Q: What surface does this nanobody cover on its target, a carrier domain-containing protein?

The target sequence is: MATKTEQLRAWLTGLHQEPVTVDDETDLIESGLVTSLQFVQMVMEIERIHGTKLEPGVITIEKMRTVKAIEEAVFQPQPEAV

The starting nanobody is: QLQLQESGPGLVKPSETLSLTCTVSGGSISLGLVIWGWIRQPPGKGLEWIGHILLEEMTDYEPSLENRVTISVDTSKNQFSLKLSSVTAADTAVYYCARRDLRTGDSHRGQGTLVTVSS

Predicted structure:
Amino acid sequence: MATKTEQLRAWLTGLHQEPVTVDDETDLIESGLVTSLQFVQMVMEIERIHGTKLEPGVITIEKMRTVKAIEEAVFQPQPEAV
Amino acid sequence: QLQLQESGPGLVKPSETLSLTCTVSGGSISLGLVIWGWIRQPPGKGLEWIGHILLEEMTDYEPSLENRVTISVDTSKNQFSLKLSSVTAADTAVYYCARRDLRTGDSHRGQGTLVTVSS
């Protein structure tokens, strides 16, 4: 079973016909991987993967800019053992 | 009832900047996953997309206009604007501001304002 983050990365990679690499810290906006219309599509896909509608305070450029930021703001990784 | 109204000069001299404002009433410009945009219709031609803005920051512009166009939002006045620099007679058109909610597909368009580029 793919994790939520893995599902999102697969969706992002599938937006383009050409192979693209999407690392956890790739800037999805500044790199041009996600246009404004694709940004809204991405939010809806995140909601589908996560299973709930996102709160307005989560839907910001800063929190949606990278896969890592999305994981922390929405998918909430389990705390690491310290 | 949500309404959009264009305003600005109807006559612009060649090489100057065309500047229009869209005033939004009956709803807030800062709510939702909504694009706010500008389209135009040159005389005798179809509608041409100019560009739009999302979340006050993320813009997309028609590639042929990209170097001359700026769309921005003023949330305190519930307005968004178009600036098109270095105009020529080819920029003469009826200009419309528009709104589209990308979750629901709801669309709204202003009544349009004629801008003529002439000496």

A: It covers a mostly helical, hydrophobic patch that includes target Leu37, Phe39, Val40, Val43 and Ile61, with Ser36 offering hydrogen bonds. Numbering runs sequentially along each chain, without an antibody scheme. All structures and outcomes here are computed predictions, not laboratory measurements.

Q: What does Ile35→Phe do in the binder's CDR1 loop?

A: Ile35 has no consistent contact with the target. The mutant is predicted to bind more tightly and becomes the current lead. Phe35 rests against target Ser36, Leu37 and Val40, so its ring probably fills space that isoleucine cannot reach. Binder Leu33 also gains contact with target Ile59, and binder Arg103 with target Val40 and Met44.

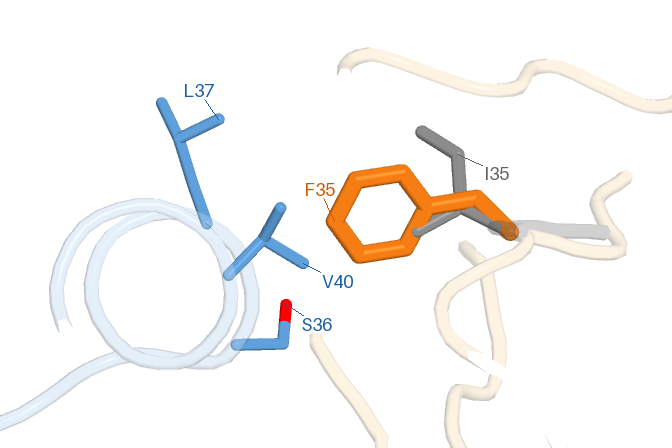
Ile35→Phe is shown beside target Ser36, Leu37 and Val40, with the old side chain gray, the new one orange and target residues blue. Throughout, dashed lines are the polar contacts of just the one model drawn; only those that persist from model to model count as bonds in the text.

Q: What about Met58→Asn/Asp60→Leu in CDR2?

A: Met58 lies against target Ile29, Ser36, Phe39 and Ile61, while Asp60 hydrogen-bonds to that serine. The mutant scores far below the current lead. It has no reliable modelled pose, so its contacts are unknown. Losing a greasy side chain and a hydrogen-bond acceptor together is a plausible cause.

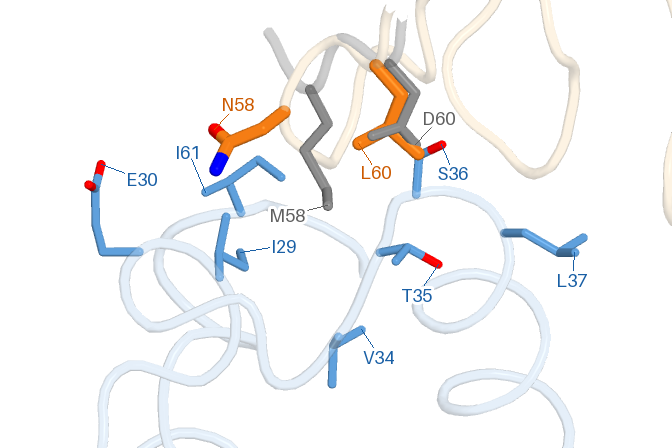
Met58→Asn/Asp60→Leu is overlaid on the earlier design's pose, near target Ile29, Thr35, Ser36 and Ile61.

Q: And Asp60→Glu/Leu102→Pro?

A: Asp60 bonds to the backbone and side chain of target Ser36, and Leu102, in CDR3, touches target Leu37. The modelled interaction gets stronger, so both substitutions join Phe35 in the current lead. Glu60 keeps the serine bonds, Pro102 meets target Val40, and binder Met58 adds target Val34 and Thr35, although salt bridges to target Glu47 and Arg65 disappear. Glutamate's reach or proline's stiffness may improve the fit, but their effects cannot be separated.

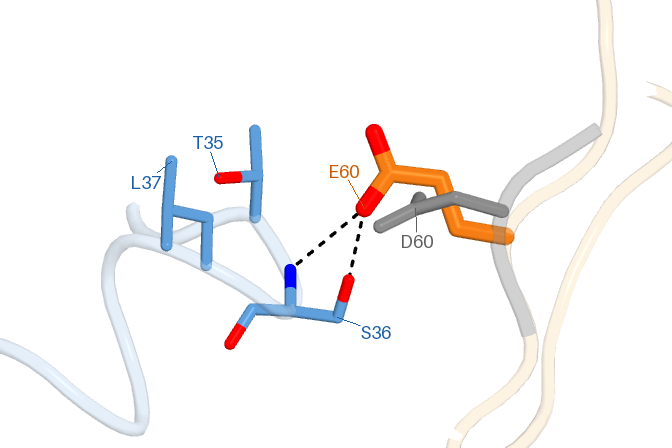
Asp60→Glu is shown with target Thr35, Ser36 and Leu37.

Q: How does Phe35→Trp/Pro102→Met fare?

A: Phe35 spans target Ser36, Leu37 and Val40, and Pro102 shares that valine. Predicted binding is much weaker. Trp35 retains only target Leu37, while Met102 still reaches Val40. Binder Arg103 leaves target Val40 and Met44 for a salt bridge with Glu47. Tryptophan may be too bulky, though removing proline could also rearrange CDR3.

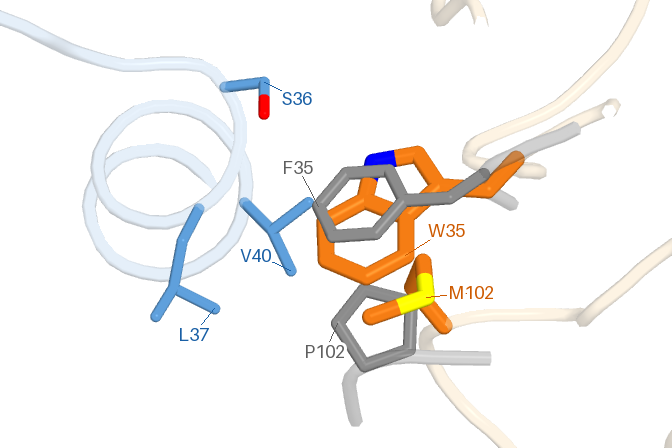
Phe35→Trp/Pro102→Met appears beside target Ser36, Leu37 and Val40.

Q: What happens with Phe35→Leu/Glu60→Asp?

A: The ring being replaced covers target Ser36, Leu37 and Val40, and Glu60 bonds to the serine. This mutant scores below the current lead. Leu35 touches only target Ser36, whereas Asp60 preserves the hydrogen bonds. Reduced hydrophobic coverage is a likely cost, but the shorter acid may contribute.

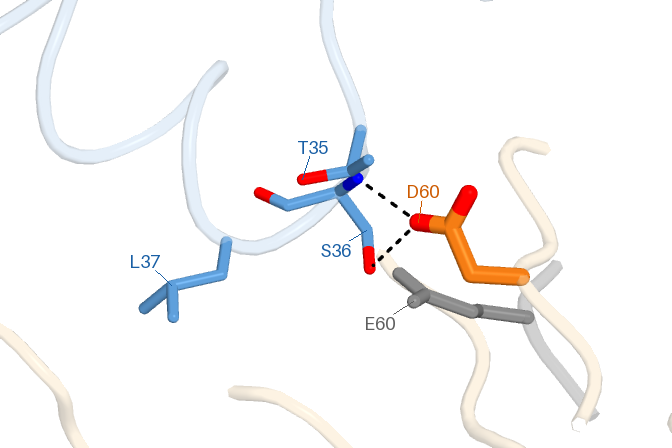
Glu60→Asp is drawn with target Thr35, Ser36 and Leu37.

Q: And His52→Asn, in CDR2?

A: His52 makes a hydrogen bond to target Ser36. The mutant is predicted to bind more weakly. Asn52 has no lasting contact with the target, which suggests that its amide, although capable of hydrogen bonding, lacks the reach or orientation needed here.

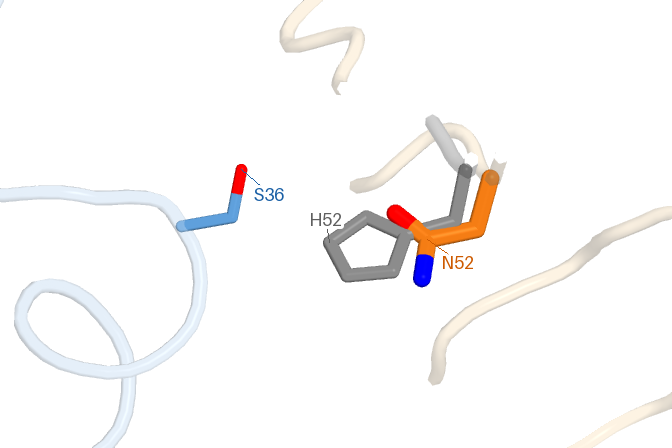
His52→Asn is shown next to target Ser36.

Q: What does Phe35→Gly do?

A: It removes the side chain lying on target Ser36, Leu37 and Val40. The modelled interaction gets much weaker. Gly35 makes no stable contact, presumably leaving a gap over that surface, and a new contact between binder Pro102 and target Leu37 does not make up for it.

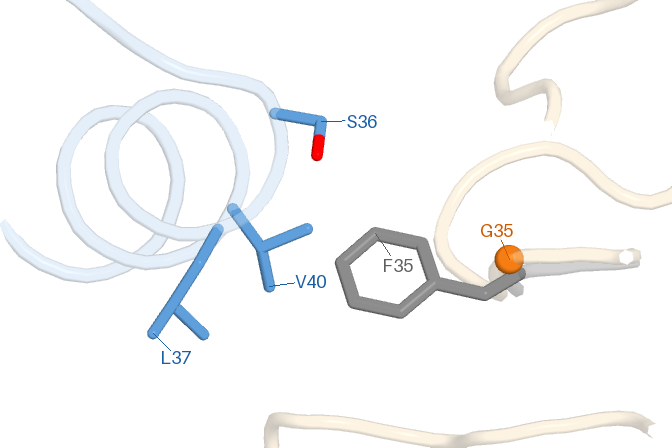
Phe35→Gly appears with target Ser36, Leu37 and Val40.

Q: How about Phe35→Pro/Arg103→His?

A: Phe35 sits on target Ser36, Leu37 and Val40, and Arg103, in CDR3, on target Val40 and Met44. The pair scores far below the current lead. Pro35 keeps only the valine and His103 only the methionine. Both replacements probably cover too little surface, and proline may also distort the backbone.

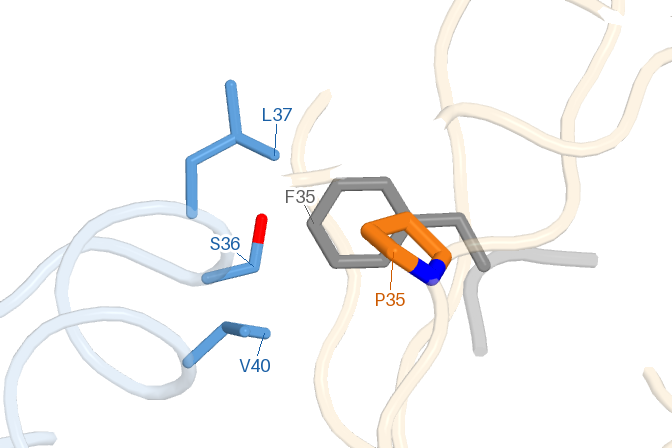
Phe35→Pro is drawn beside target Ser36, Leu37 and Val40.

Q: What comes of Leu33→Met/Met58→Leu?

A: Leu33, in CDR1, contacts target Phe39, Val40, Val43 and Ile59, while Met58 stretches across target Ile29, Val34, Thr35, Ser36, Phe39 and Ile61. Predicted binding is essentially unchanged, and the current lead stays. Met33 keeps the same partners, and Leu58 gives up only target Val34 and Thr35. These similarly sized hydrophobic residues seem able to stand in for each other, at least in this combination.

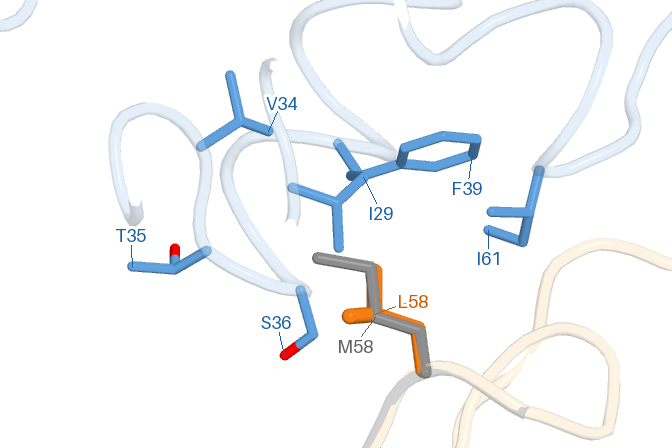
Met58→Leu is shown among target Ile29, Val34, Thr35, Ser36, Phe39 and Ile61.

Q: And Glu60→His?

A: Glu60 hydrogen-bonds to the backbone and hydroxyl of target Ser36. With histidine, the modelled interaction gets weaker. His60 only grazes the serine, and a salt bridge gained between binder Glu57 and target Arg65 does not compensate. A carboxylate is probably better arranged to accept those bonds.

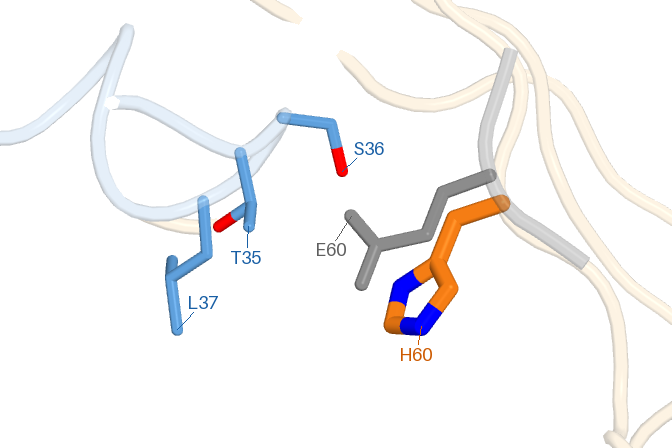
Glu60→His appears near target Thr35, Ser36 and Leu37.

Q: What is the effect of Leu33→Met/Leu54→Val?

A: Leu33 touches target Phe39, Val40, Val43 and Ile59, and Leu54, in CDR2, touches target Ser36, Phe39 and Val40. The mutant is predicted to bind more weakly. Met33 loses the phenylalanine, and Val54 merely brushes the serine. Since Met33 is tolerated alongside Leu58, valine's shorter reach is the likelier cause, although it is not isolated.

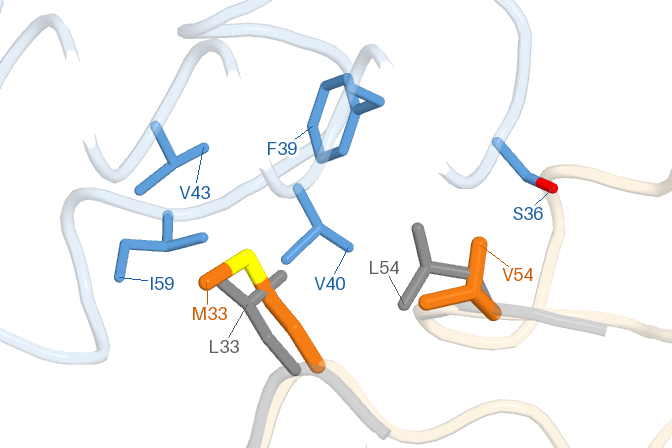
Leu33→Met/Leu54→Val is drawn with target Ser36, Phe39, Val40, Val43 and Ile59.

Q: What about Leu33→Ile/Glu60→Met?

A: Leu33 nestles among target Phe39, Val40, Val43 and Ile59, while Glu60 holds target Ser36. This one scores below the current lead. Ile33 misses the phenylalanine, and Met60 leans on target Thr35 and Leu37 without the serine bonds. Both the altered branching and the trade of hydrogen bonds for nonpolar contact could matter.

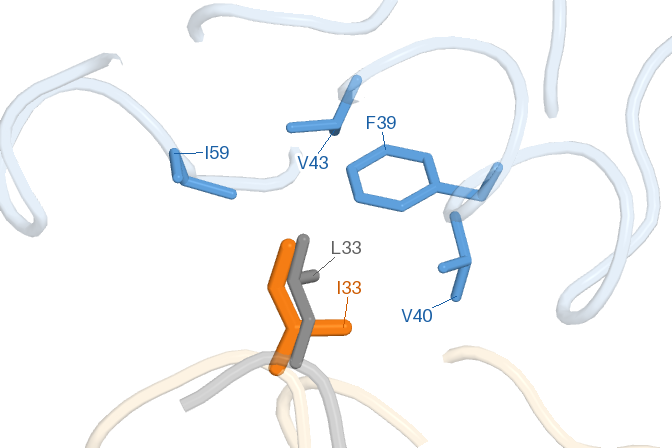
Leu33→Ile is shown against target Phe39, Val40, Val43 and Ile59.

Q: And Leu33→Tyr alone?

A: The leucine again starts against target Phe39, Val40, Val43 and Ile59. The mutant is predicted to bind far more weakly. Tyr33 keeps all those partners except the phenylalanine, a change that hardly explains so large a drop. A rigid ring with a polar tip may sit poorly in this hydrophobic spot.

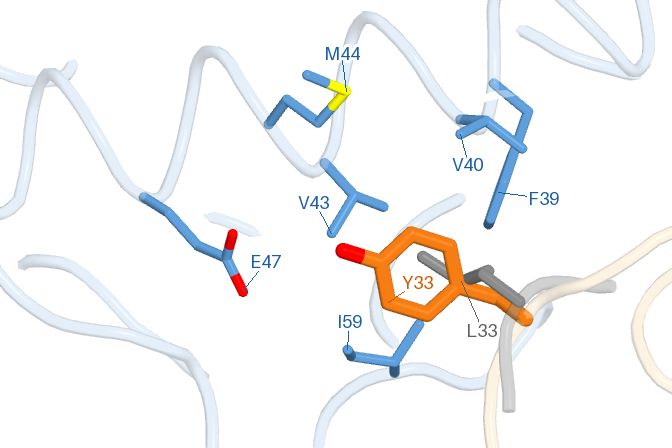
Leu33→Tyr appears among target Phe39, Val40, Val43, Met44, Glu47 and Ile59.

Q: How does Phe35→Gln/Glu60→His compare?

A: Both original residues meet target Ser36, and Phe35 also covers target Leu37 and Val40. The modelled interaction gets much weaker. Gln35 finds no steady partner, His60 scarcely reaches the serine, and binder His52 loses its hydrogen bond. The drop exceeds that of Glu60→His alone, suggesting that losing the ring adds its own cost.

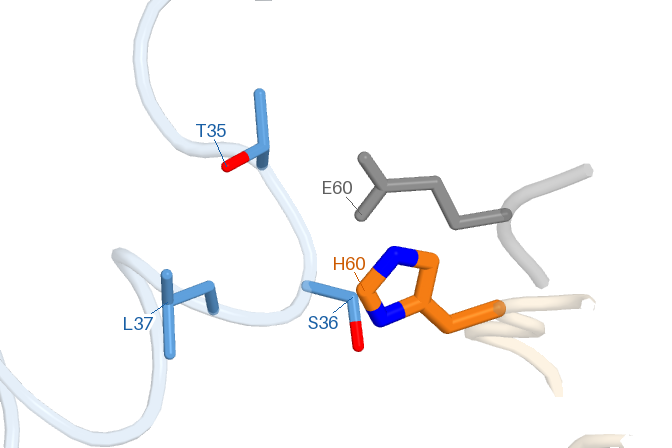
Glu60→His is shown alongside target Thr35, Ser36 and Leu37.

Q: What happens with Leu54→Phe?

A: Leu54 rests on target Ser36, Phe39 and Val40. The mutant scores below the current lead. Phe54 touches the same residues, but binder Met58 loses target Val34 and Phe39. The larger ring may therefore crowd its neighbor while gaining no new partner itself.

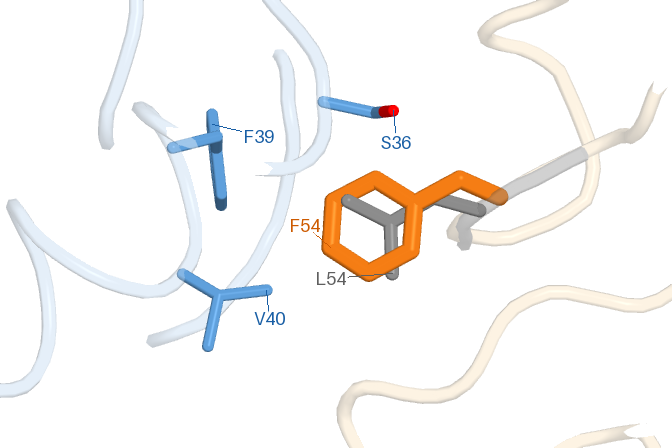
Leu54→Phe is drawn next to target Ser36, Phe39 and Val40.

Q: And Arg103→Tyr?

A: Arg103 lies along target Val40 and Met44. Binding is predicted to be much weaker. Tyr103 keeps the methionine and gains a hydrogen bond to target Glu47, but loses the valine. Arginine's long, flexible chain may follow this surface better than a ring, though the contacts only partly explain the size of the effect.

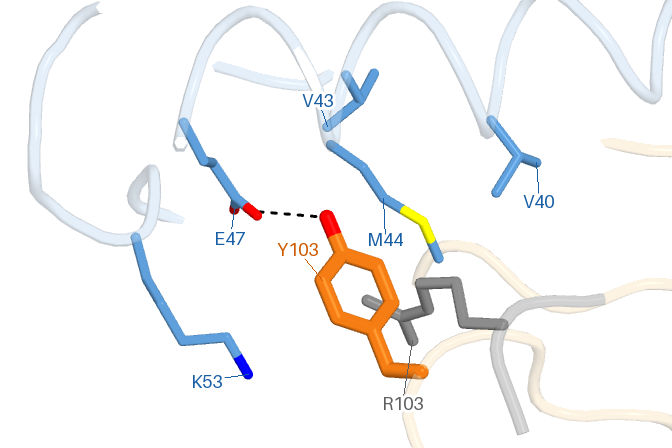
Arg103→Tyr appears with target Val40, Val43, Met44, Glu47 and Lys53.

Q: What does Phe35→Ser give?

A: Phe35 presses on target Ser36, Leu37 and Val40. The mutant scores far below the current lead. Ser35 has no persistent target contact, probably because it is too short to reach the patch and offers little nonpolar surface.

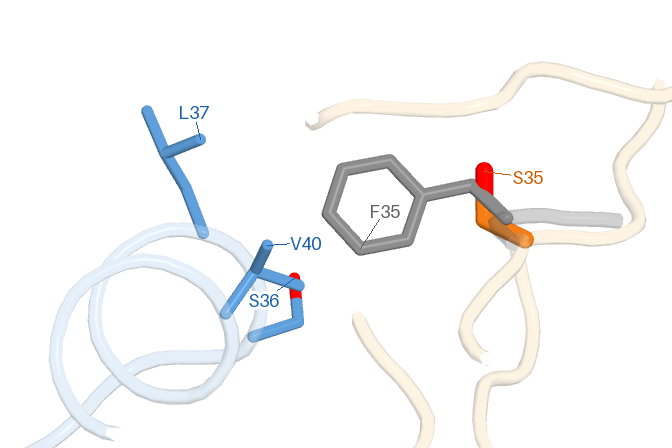
Phe35→Ser is shown near target Ser36, Leu37 and Val40.

Q: How about Phe35→Asp/Glu60→Asp?

A: Phe35 covers target Ser36, Leu37 and Val40, with Glu60 bonded to the serine. The modelled interaction gets far weaker. Asp35 makes no consistent contact, Asp60 only skims the serine, and binder His52 loses its bond there, while salt bridges form to target Glu47 and Arg65. Asp60 bonds to the serine in other designs, so a charge beside the hydrophobic patch may be unsettling the whole region.

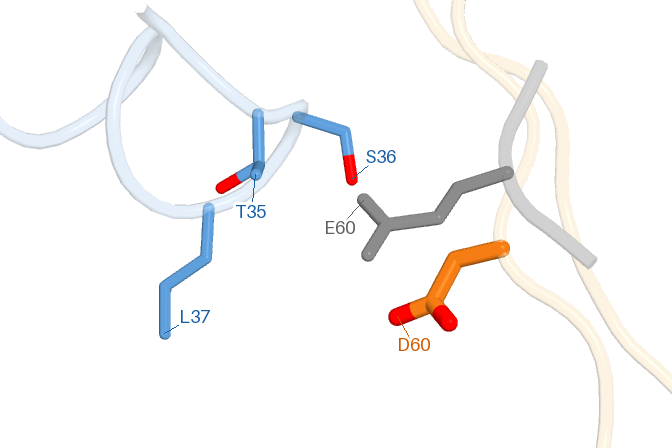
Glu60→Asp appears beside target Thr35, Ser36 and Leu37.

Q: Which design comes out best overall?

A: The one carrying Ile35→Phe/Asp60→Glu/Leu102→Pro. It is predicted to bind much more tightly than the starting nanobody, and its interface is modelled with confidence.

Its sequence is: QLQLQESGPGLVKPSETLSLTCTVSGGSISLGLVFWGWIRQPPGKGLEWIGHILLEEMTEYEPSLENRVTISVDTSKNQFSLKLSSVTAADTAVYYCARRDPRTGDSHRGQGTLVTVSS

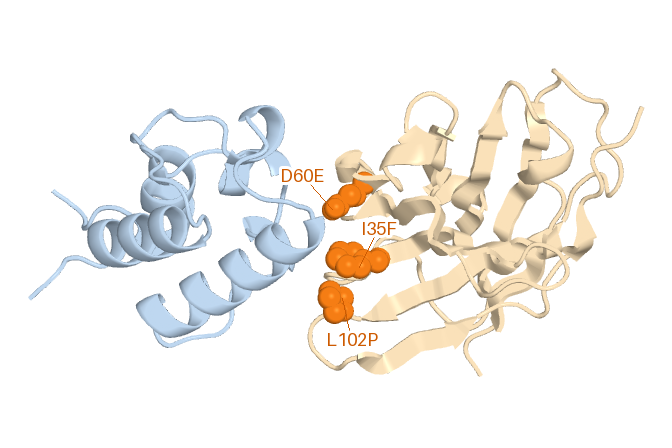
The whole final complex is shown with the target pale blue, the binder pale orange and the side chains that differ from the start as orange spheres.

Q: So what does this target want from a binder?

A: The predictions favor well-fitted hydrophobic side chains around a polar anchor at target Ser36. Binder His52 and an acid at position 60, glutamate in the best design, supply the hydrogen bonds to that serine. At binder position 35, phenylalanine is favored for covering target Leu37 and Val40, and every design with a replacement there scores lower.

Leucine suits binder positions 33 and 54, beside target Phe39 and Val40, and methionine suits position 58, with the Met33/Leu58 pair an equal alternative. In CDR3, Pro102 and Arg103 together cover target Val40 and Met44, although proline's own contribution is unresolved.

The predictions argue against small or polar residues at binder position 35, against the aromatic replacements tried at 33, 54 and 103, and against giving up the serine bonds. Salt bridges to target Glu47 or Arg65 appear in several lower-scoring mutants, so they seem a poor exchange for close packing and hydrogen bonds around target Ser36.